The target is an endonuclease/exonuclease/phosphatase family protein from Pseudonocardiaceae.

Target sequence: ARMVTWVRFADRRTGAELVVLNTHFDDQSDNARLRSAQLVRDRINGFTPGLAVVLTGDFNAPAERSATYDTLVTGAGLTDSWLAAAHRRTPRYTTWHDYRPLRENGRRIDWILTRGPVTVRAAAINTFTRDGQFPSDHLPVQALITVG

Starting minibinder sequence: GYTVEQIAELVRGDTSGFDGLDAEMYVVEKDDEEFKAFLSLYDDVVDELLVYKLTDEDGDIYYLYIAYDEDDNILVVRVELPDGENLITNPHFN

Backbone model:
Amino acid sequence: ARMVTWVRFADRRTGAELVVLNTHFDDQSDNARLRSAQLVRDRINGFTPGLAVVLTGDFNAPAERSATYDTLVTGAGLTDSWLAAAHRRTPRYTTWHDYRPLRENGRRIDWILTRGPVTVRAAAINTFTRDGQFPSDHLPVQALITVG
Amino acid sequence: GYTVEQIAELVRGDTSGFDGLDAEMYVVEKDDEEFKAFLSLYDDVVDELLVYKLTDEDGDIYYLYIAYDEDDNILVVRVELPDGENLITNPHFN
């Protein structure tokens, strides 16, 4: 089983609420990933209608072409921030690089998904390095959003 | 400014090994040079940067960054780091 953690924010300037969830799905079993996606879908579908939701994670499944992705995007009504963004500020890097040269247009297994009154202004797959070294074998994923 | 209410919830399934909330919250000033270098793709951050350190069942540490820009947009960044690391070896790249 995998843990999902979440934090609820109340924006003091607008009064809007935002729930941000984070998870890491199993890296070896398609069934385990699908079960996790189904549980997260059911939890998100239990939230108050109109609540702004951001779901982040390493889903260990390719965006756009996996049962895990379809369960969340179609089944929970989530929007893929990379696809929805008005501006994509980087190439579409493969998010797991394993400390090897970066690839473009491969599998995206790290996602930021949104639901509710959320507009995605920009998205990026961050290539920051320090002294020529990546901090992780995954690239950070980013979204700039407006709630409301 | 903003108000933060932190709620953690275990989603029961085939998860093992976690006993509760594994999130820690930090407030980092937006003018911290090393965080700015890390987040340089977004120049409009004007409010406090919230950093959540999250630990999964395998002990891997993740950071979630949330900041507001001048137009009330929210920057969300998810960073997966190896177990035992803070940010890029730490918030100041040690």

Every structure and effect on binding here is a computed prediction, presumably a reasonable guess, but never a measurement.

## Trial 1: V4D and V77W

If V4D and V77W are engineered into this binder, the target is predicted to find it a looser partner. Binder position 4 makes no steady contact as either residue. In strand 5, W77 rests against target Q142 just as valine does, so the large ring finds no new partner. The pose shifts, and binder Y62 loses its hydrogen bond to target H24. Either mutation could be responsible, and the starting design remains the parent.

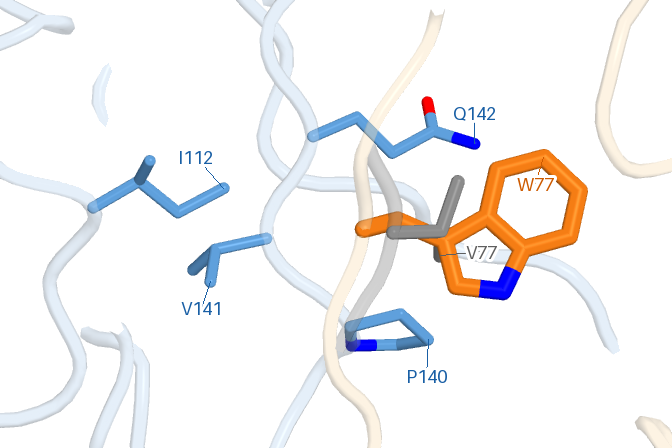
V77W near target P140, V141 and Q142, with the old side chain gray, the new one orange and target residues blue. Each close-up shows one of several predicted models, with close polar atoms joined by dashes; the text counts only contacts that most of the models share.

## Trial 2: D14S, L54F and R78D

Flagging D14S, L54F and R78D: probably looser than the parent, by prediction. Binder R78 in strand 5 forms a salt bridge with target D110, whereas D78 puts a negative charge beside that same carboxylate. Repulsion is a plausible cause, though F54 also gives up the leucine's contact with target N22. Binder position 14 has no steady partner before or after. None of these mutations is kept.

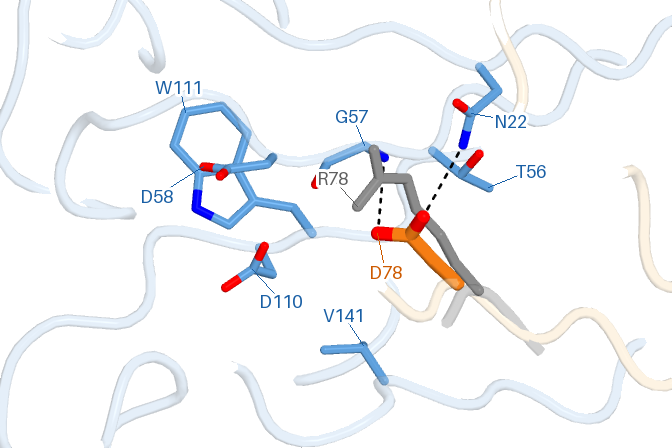
R78D among target N22, T56, G57, D58 and D110.

## Trial 3: T3Q, V11I and V76Y

Against the target, the T3Q, V11I and V76Y form is modelled to perform worse than the parent. Binder Y76 keeps the backbone hydrogen bond to target A143 and touches target V20 as well as V54. However, the pose shifts and the salt bridge from binder D72 to target R13 disappears, perhaps because the ring needs more room. Binder Q3 loses the threonine's contact with target R12, and binder I11 has no steady partner. The parent stands.

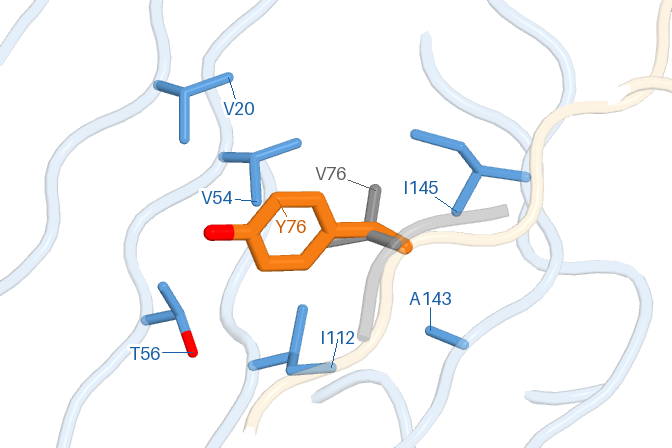
V76Y beside target V20, V54, A143 and I145.

## Trial 4: A37G and D47R

In the A37G and D47R variant, predicted recognition of the target is about equal to the parent's. Binder A37 in helix 2 lies against target F128, while glycine only grazes it, suggesting that the methyl contact is worth little. The charge reversal at binder position 47 falls in a loop with no steady target contact. Neither mutation is carried forward.

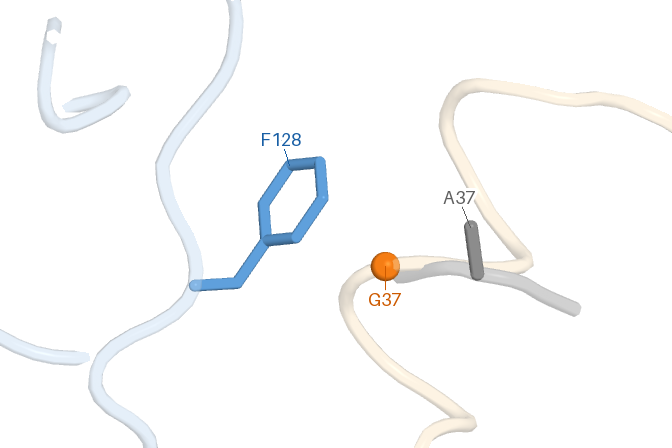
A37G next to target F128.

## Trial 5: T3A and L75M

The T3A and L75M change is expected to hurt binding. In strand 5, M75 touches target A143 in addition to L144, but binder A3 loses the contact with target R12. The pose shifts, and target H24 hydrogen-bonds to binder E80 in place of Y62. These mixed exchanges do not clearly explain the decline, and the parent is retained.

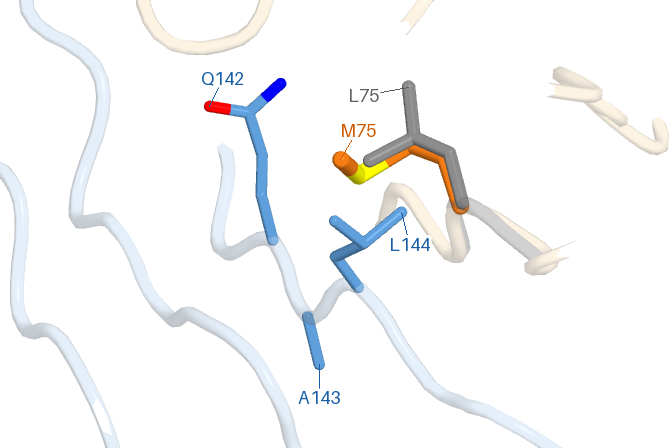
L75M alongside target Q142, A143 and L144.

## Trial 6: Y42F and V76I

With Y42F and V76I built in, the target is predicted to find the binder a tighter partner. Without the hydroxyl, binder loop residue 42 keeps target Q142 and L144 as neighbors and exchanges A122 for R89 and A124. Binder I76 preserves the contact with target V54 and the backbone bond to A143. Isoleucine adds nonpolar bulk while retaining the beta branching that suits a strand, which may help, though neither mutation is tested alone. Both enter the new parent.

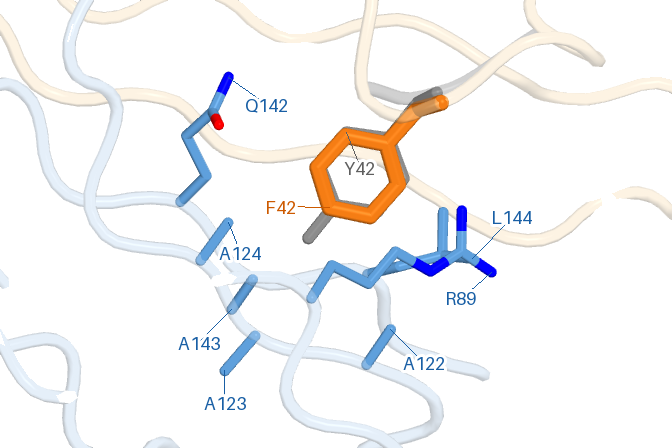
Y42F among target R89, A122, A124, Q142 and L144.

## Trial 7: L75I and I76M

Flagging L75I with I76M: probably far looser than the parent, as modelled. Binder M76 loses both the packing against target V54 and the backbone bond to A143, and the binder adopts a different pose. Binder I75 does engage target L144 and bond to the backbone of I145. A flexible, unbranched residue at 76 may anchor strand 5 poorly, but the adjacent mutations cannot be separated. Both are dropped.

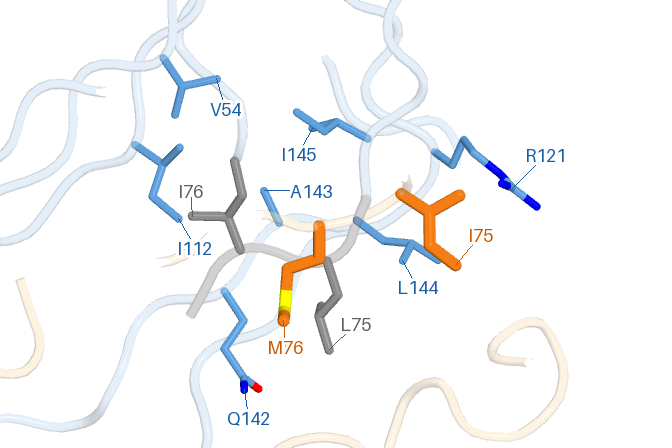
I76M and L75I near target V54, A143, L144 and I145.

## Trial 8: E34L and I66P

The E34L and I66P form is computed to perform worse against the target than the parent. Binder I66 in strand 4 sits against target F9; proline loses that contact, as does binder L50. Proline also lacks a backbone amide hydrogen, so it may disturb the binder's sheet. Position 34 in helix 2 has no steady target contact in either form. The parent is unchanged.

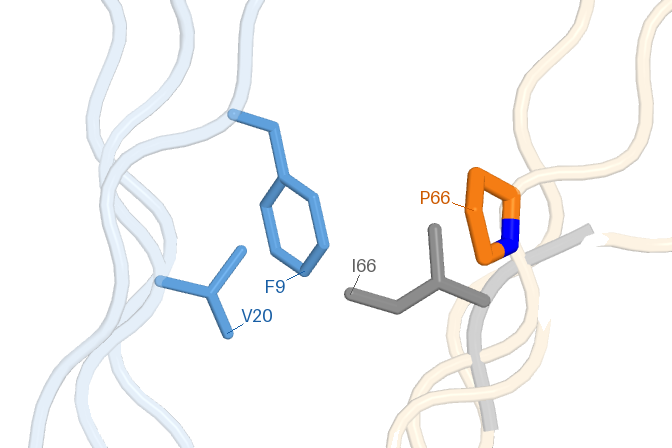
I66P with target F9 and V20.

## Trial 9: F18Q, K36D and L41P

In the F18Q, K36D and L41P variant, modelled recognition roughly matches the parent's. Binder Q18 gives up the phenylalanine's contacts with target V4, W6 and R43. Binder P41 loses a backbone bond to target R89 but settles against R89, T90 and A124, while binder position 36 stays unengaged. A new salt bridge from binder E34 to target R130 may help offset the losses. The set is not adopted.

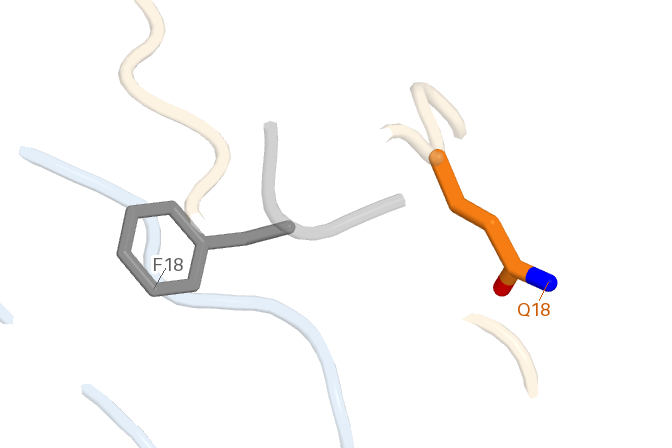
F18Q with the old binder laid onto the new pose, where no target residue is close enough to be drawn.

## Trial 10: Q6Y and I7H

The Q6Y and I7H change is predicted to hurt binding. In the parent, these helix 1 residues only brush the target around F9 and D11 to R13. Binder Y6 gains a backbone hydrogen bond with target R8, and binder H7 makes only glancing contact. Because the whole pose is different, the new bond is not simply an addition to the existing interface. The parent stays.

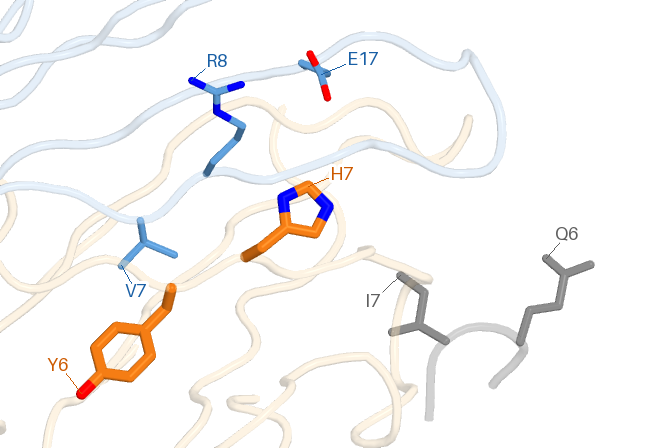
Q6Y and I7H near target V7, R8 and E17, with the old binder laid onto the new pose.

## Trial 11: G17V, F18Q and R78F

If G17V, F18Q and R78F are introduced, the target is expected to find the binder a tighter partner. Binder F78 gives up the arginine's hydrogen bonds to target N22 and T23, keeps the backbone bond to V141, and fits against N22, T56, G57, D58, D110 and V141. Despite its acidic residues, this pocket seems to accept a broad, neutral ring.

Binder V17 touches the target only lightly, but binder Q18 now hydrogen-bonds to the backbone of target V4 and W6. In the shifted pose, binder D14 also pairs with target A10, aligning strand 1 along a target strand. F18Q makes no such bonds in trial 9, so its role appears to depend on context, possibly on valine favoring a strand more than glycine does. All three mutations pass into the new parent, with no way to assign individual credit.

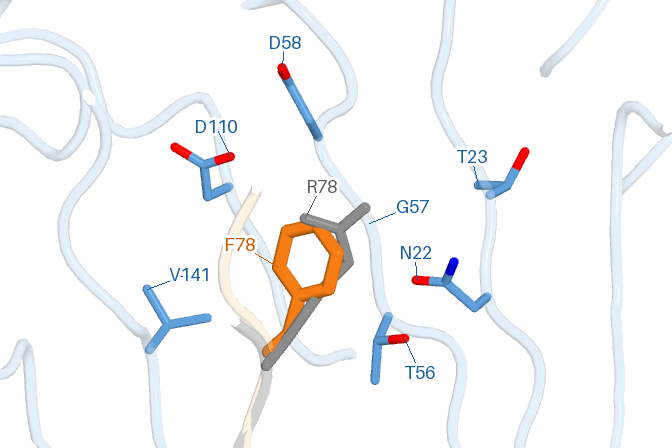
R78F among target N22, T56, G57, D58, D110 and V141.

## Trial 12: D14Y and F78L

Flagging D14Y and F78L: the prediction is probably looser binding than the parent's. Binder Y14 moves against target W6 and R43, abandoning the aspartate's backbone bond to target A10 and salt bridge with target R12. The smaller binder L78 still reaches target T56 and G57 but no longer lies against N22, D58 or D110. Weaker strand pairing and an underfilled pocket are both plausible causes. The parent keeps D14 and F78.

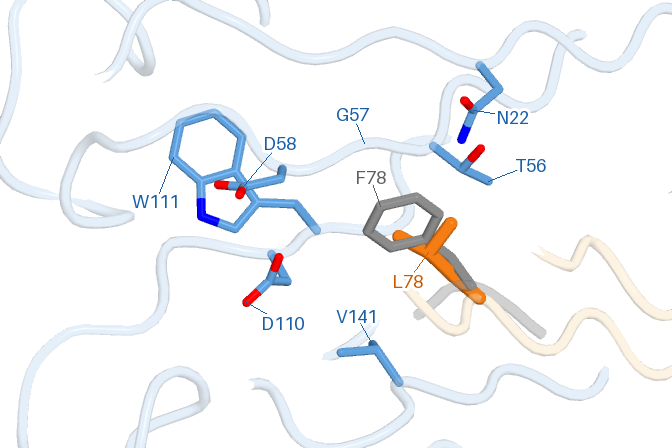
F78L with target N22, T56, G57, D58 and D110.

## Trial 13: Y68W and V79T

Against the target, the Y68W and V79T form is predicted to do worse than the parent. Binder W68 in strand 4 gains packing with target F9 and L18, yet binder R12 and Q18 lose their backbone pairing with the target. The larger ring may unsettle that edge of the interface. Binder T79 still meets target P140, though with a more polar side chain. Neither mutation is retained.

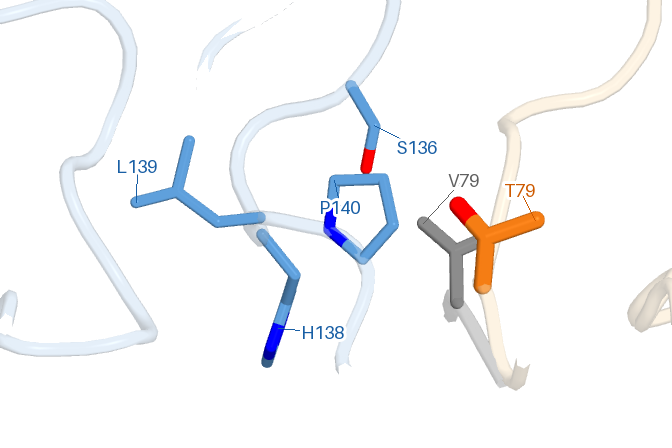
V79T near target S136, H138, L139 and P140.

## Trial 14: E80L and F93Q

In the E80L and F93Q variant, computed recognition is poorer than in the parent. Leucine at binder loop position 80 removes a like charge near target D58, but also removes the hydrogen bond to target H24. Binder Q93 loses the ring's nonpolar contacts with target F128 and P135. Any relief from repulsion appears to be outweighed, so the parent carries on.

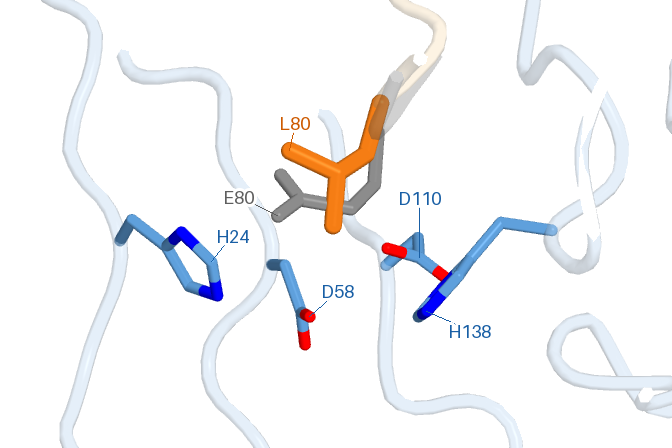
E80L beside target H24, D58, D110 and H138.

## Trial 15: E57D and Y63F

The E57D and Y63F change is modelled to hurt binding. Binder loop residue E57 forms a salt bridge with target R2, which the shorter aspartate hardly reaches. Binder D56 and D60 also lose hydrogen bonds to the target's N-terminal backbone. Binder position 63 has little target contact either way, so lost reach is the likelier explanation, although an effect within the binder remains possible. Both mutations are set aside.

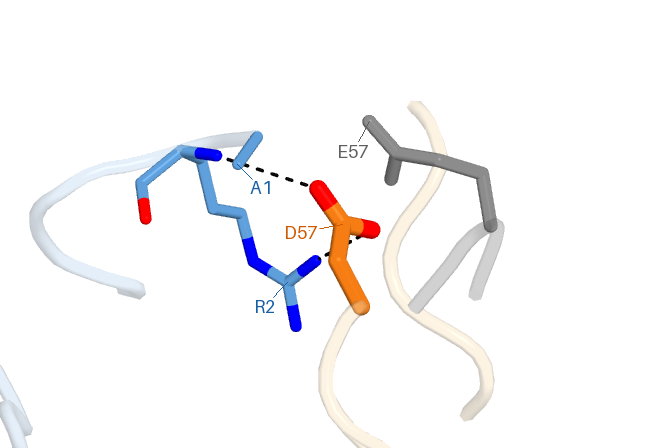
E57D near target A1 and R2, with the old binder laid onto the new pose.

## Trial 16: S16E and A37F

With S16E and A37F engineered in, the target is predicted to find the binder a tighter partner. In strand 1, E16 keeps the backbone pairing with target R8, replaces the serine's hydrogen bond with a salt bridge, and leans against target W6. Binder F37 extends beyond target F128 to P135 and P140 and gains a backbone bond to N126. Its ring plausibly covers a nonpolar patch that alanine and glycine are too small to exploit. Either mutation may drive the gain, and both are kept.

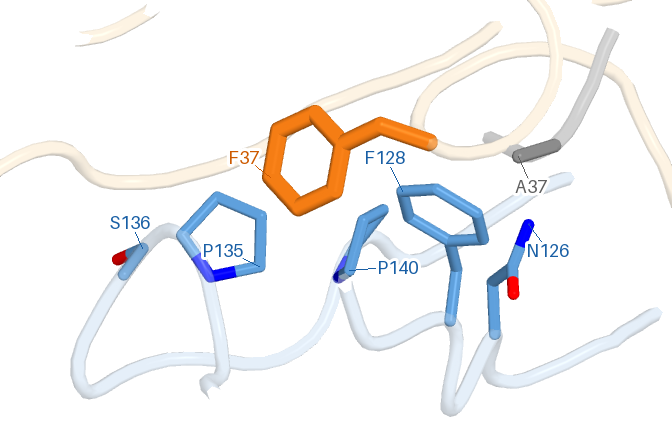
A37F near target N126, F128, P135 and P140, with the old binder laid onto the new pose.

## The resulting design

The best design comes from trial 16 and is predicted to bind far better than the start. It carries S16E, G17V, F18Q, A37F, Y42F, V76I and R78F.

Final sequence: GYTVEQIAELVRGDTEVQDGLDAEMYVVEKDDEEFKFFLSLFDDVVDELLVYKLTDEDGDIYYLYIAYDEDDNILIVFVELPDGENLITNPHFN

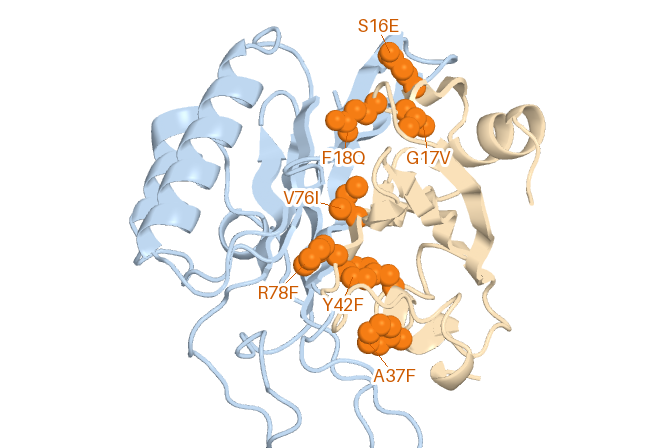
The whole final complex, with the target pale blue, the binder pale orange and side chains that differ from the start as orange spheres.

## What this target wants

The predictions favor a binder that pairs backbone to backbone along two target strands, though side-chain preferences are inferred from grouped mutations. Binder I74, I76 and F78 pair with target I145, A143 and V141, with a beta-branched hydrophobe preferred at 76 and an aromatic ring at 78. Binder D14, E16 and Q18 pair with target A10, R8 and W6. Here the favored combination has acids at 14 and 16 facing target R12 and R8, valine at 17, and a hydrogen-bonding amide at 18.

Around these strands, the predictions favor phenylalanine at binder 37 and 93 near target P135, phenylalanine at 42 against target A124 and L144, and isoleucine at 66 against target F9. Glutamates at binder 57 and 80 reach target R2 and H24.

They disfavor designs with aspartate at binder 78 or leucine in place of its ring, tyrosine or methionine at 76, proline at 66, or tryptophan at 68 or 77. A new local contact appears to be a poor trade when it costs the strand pairing.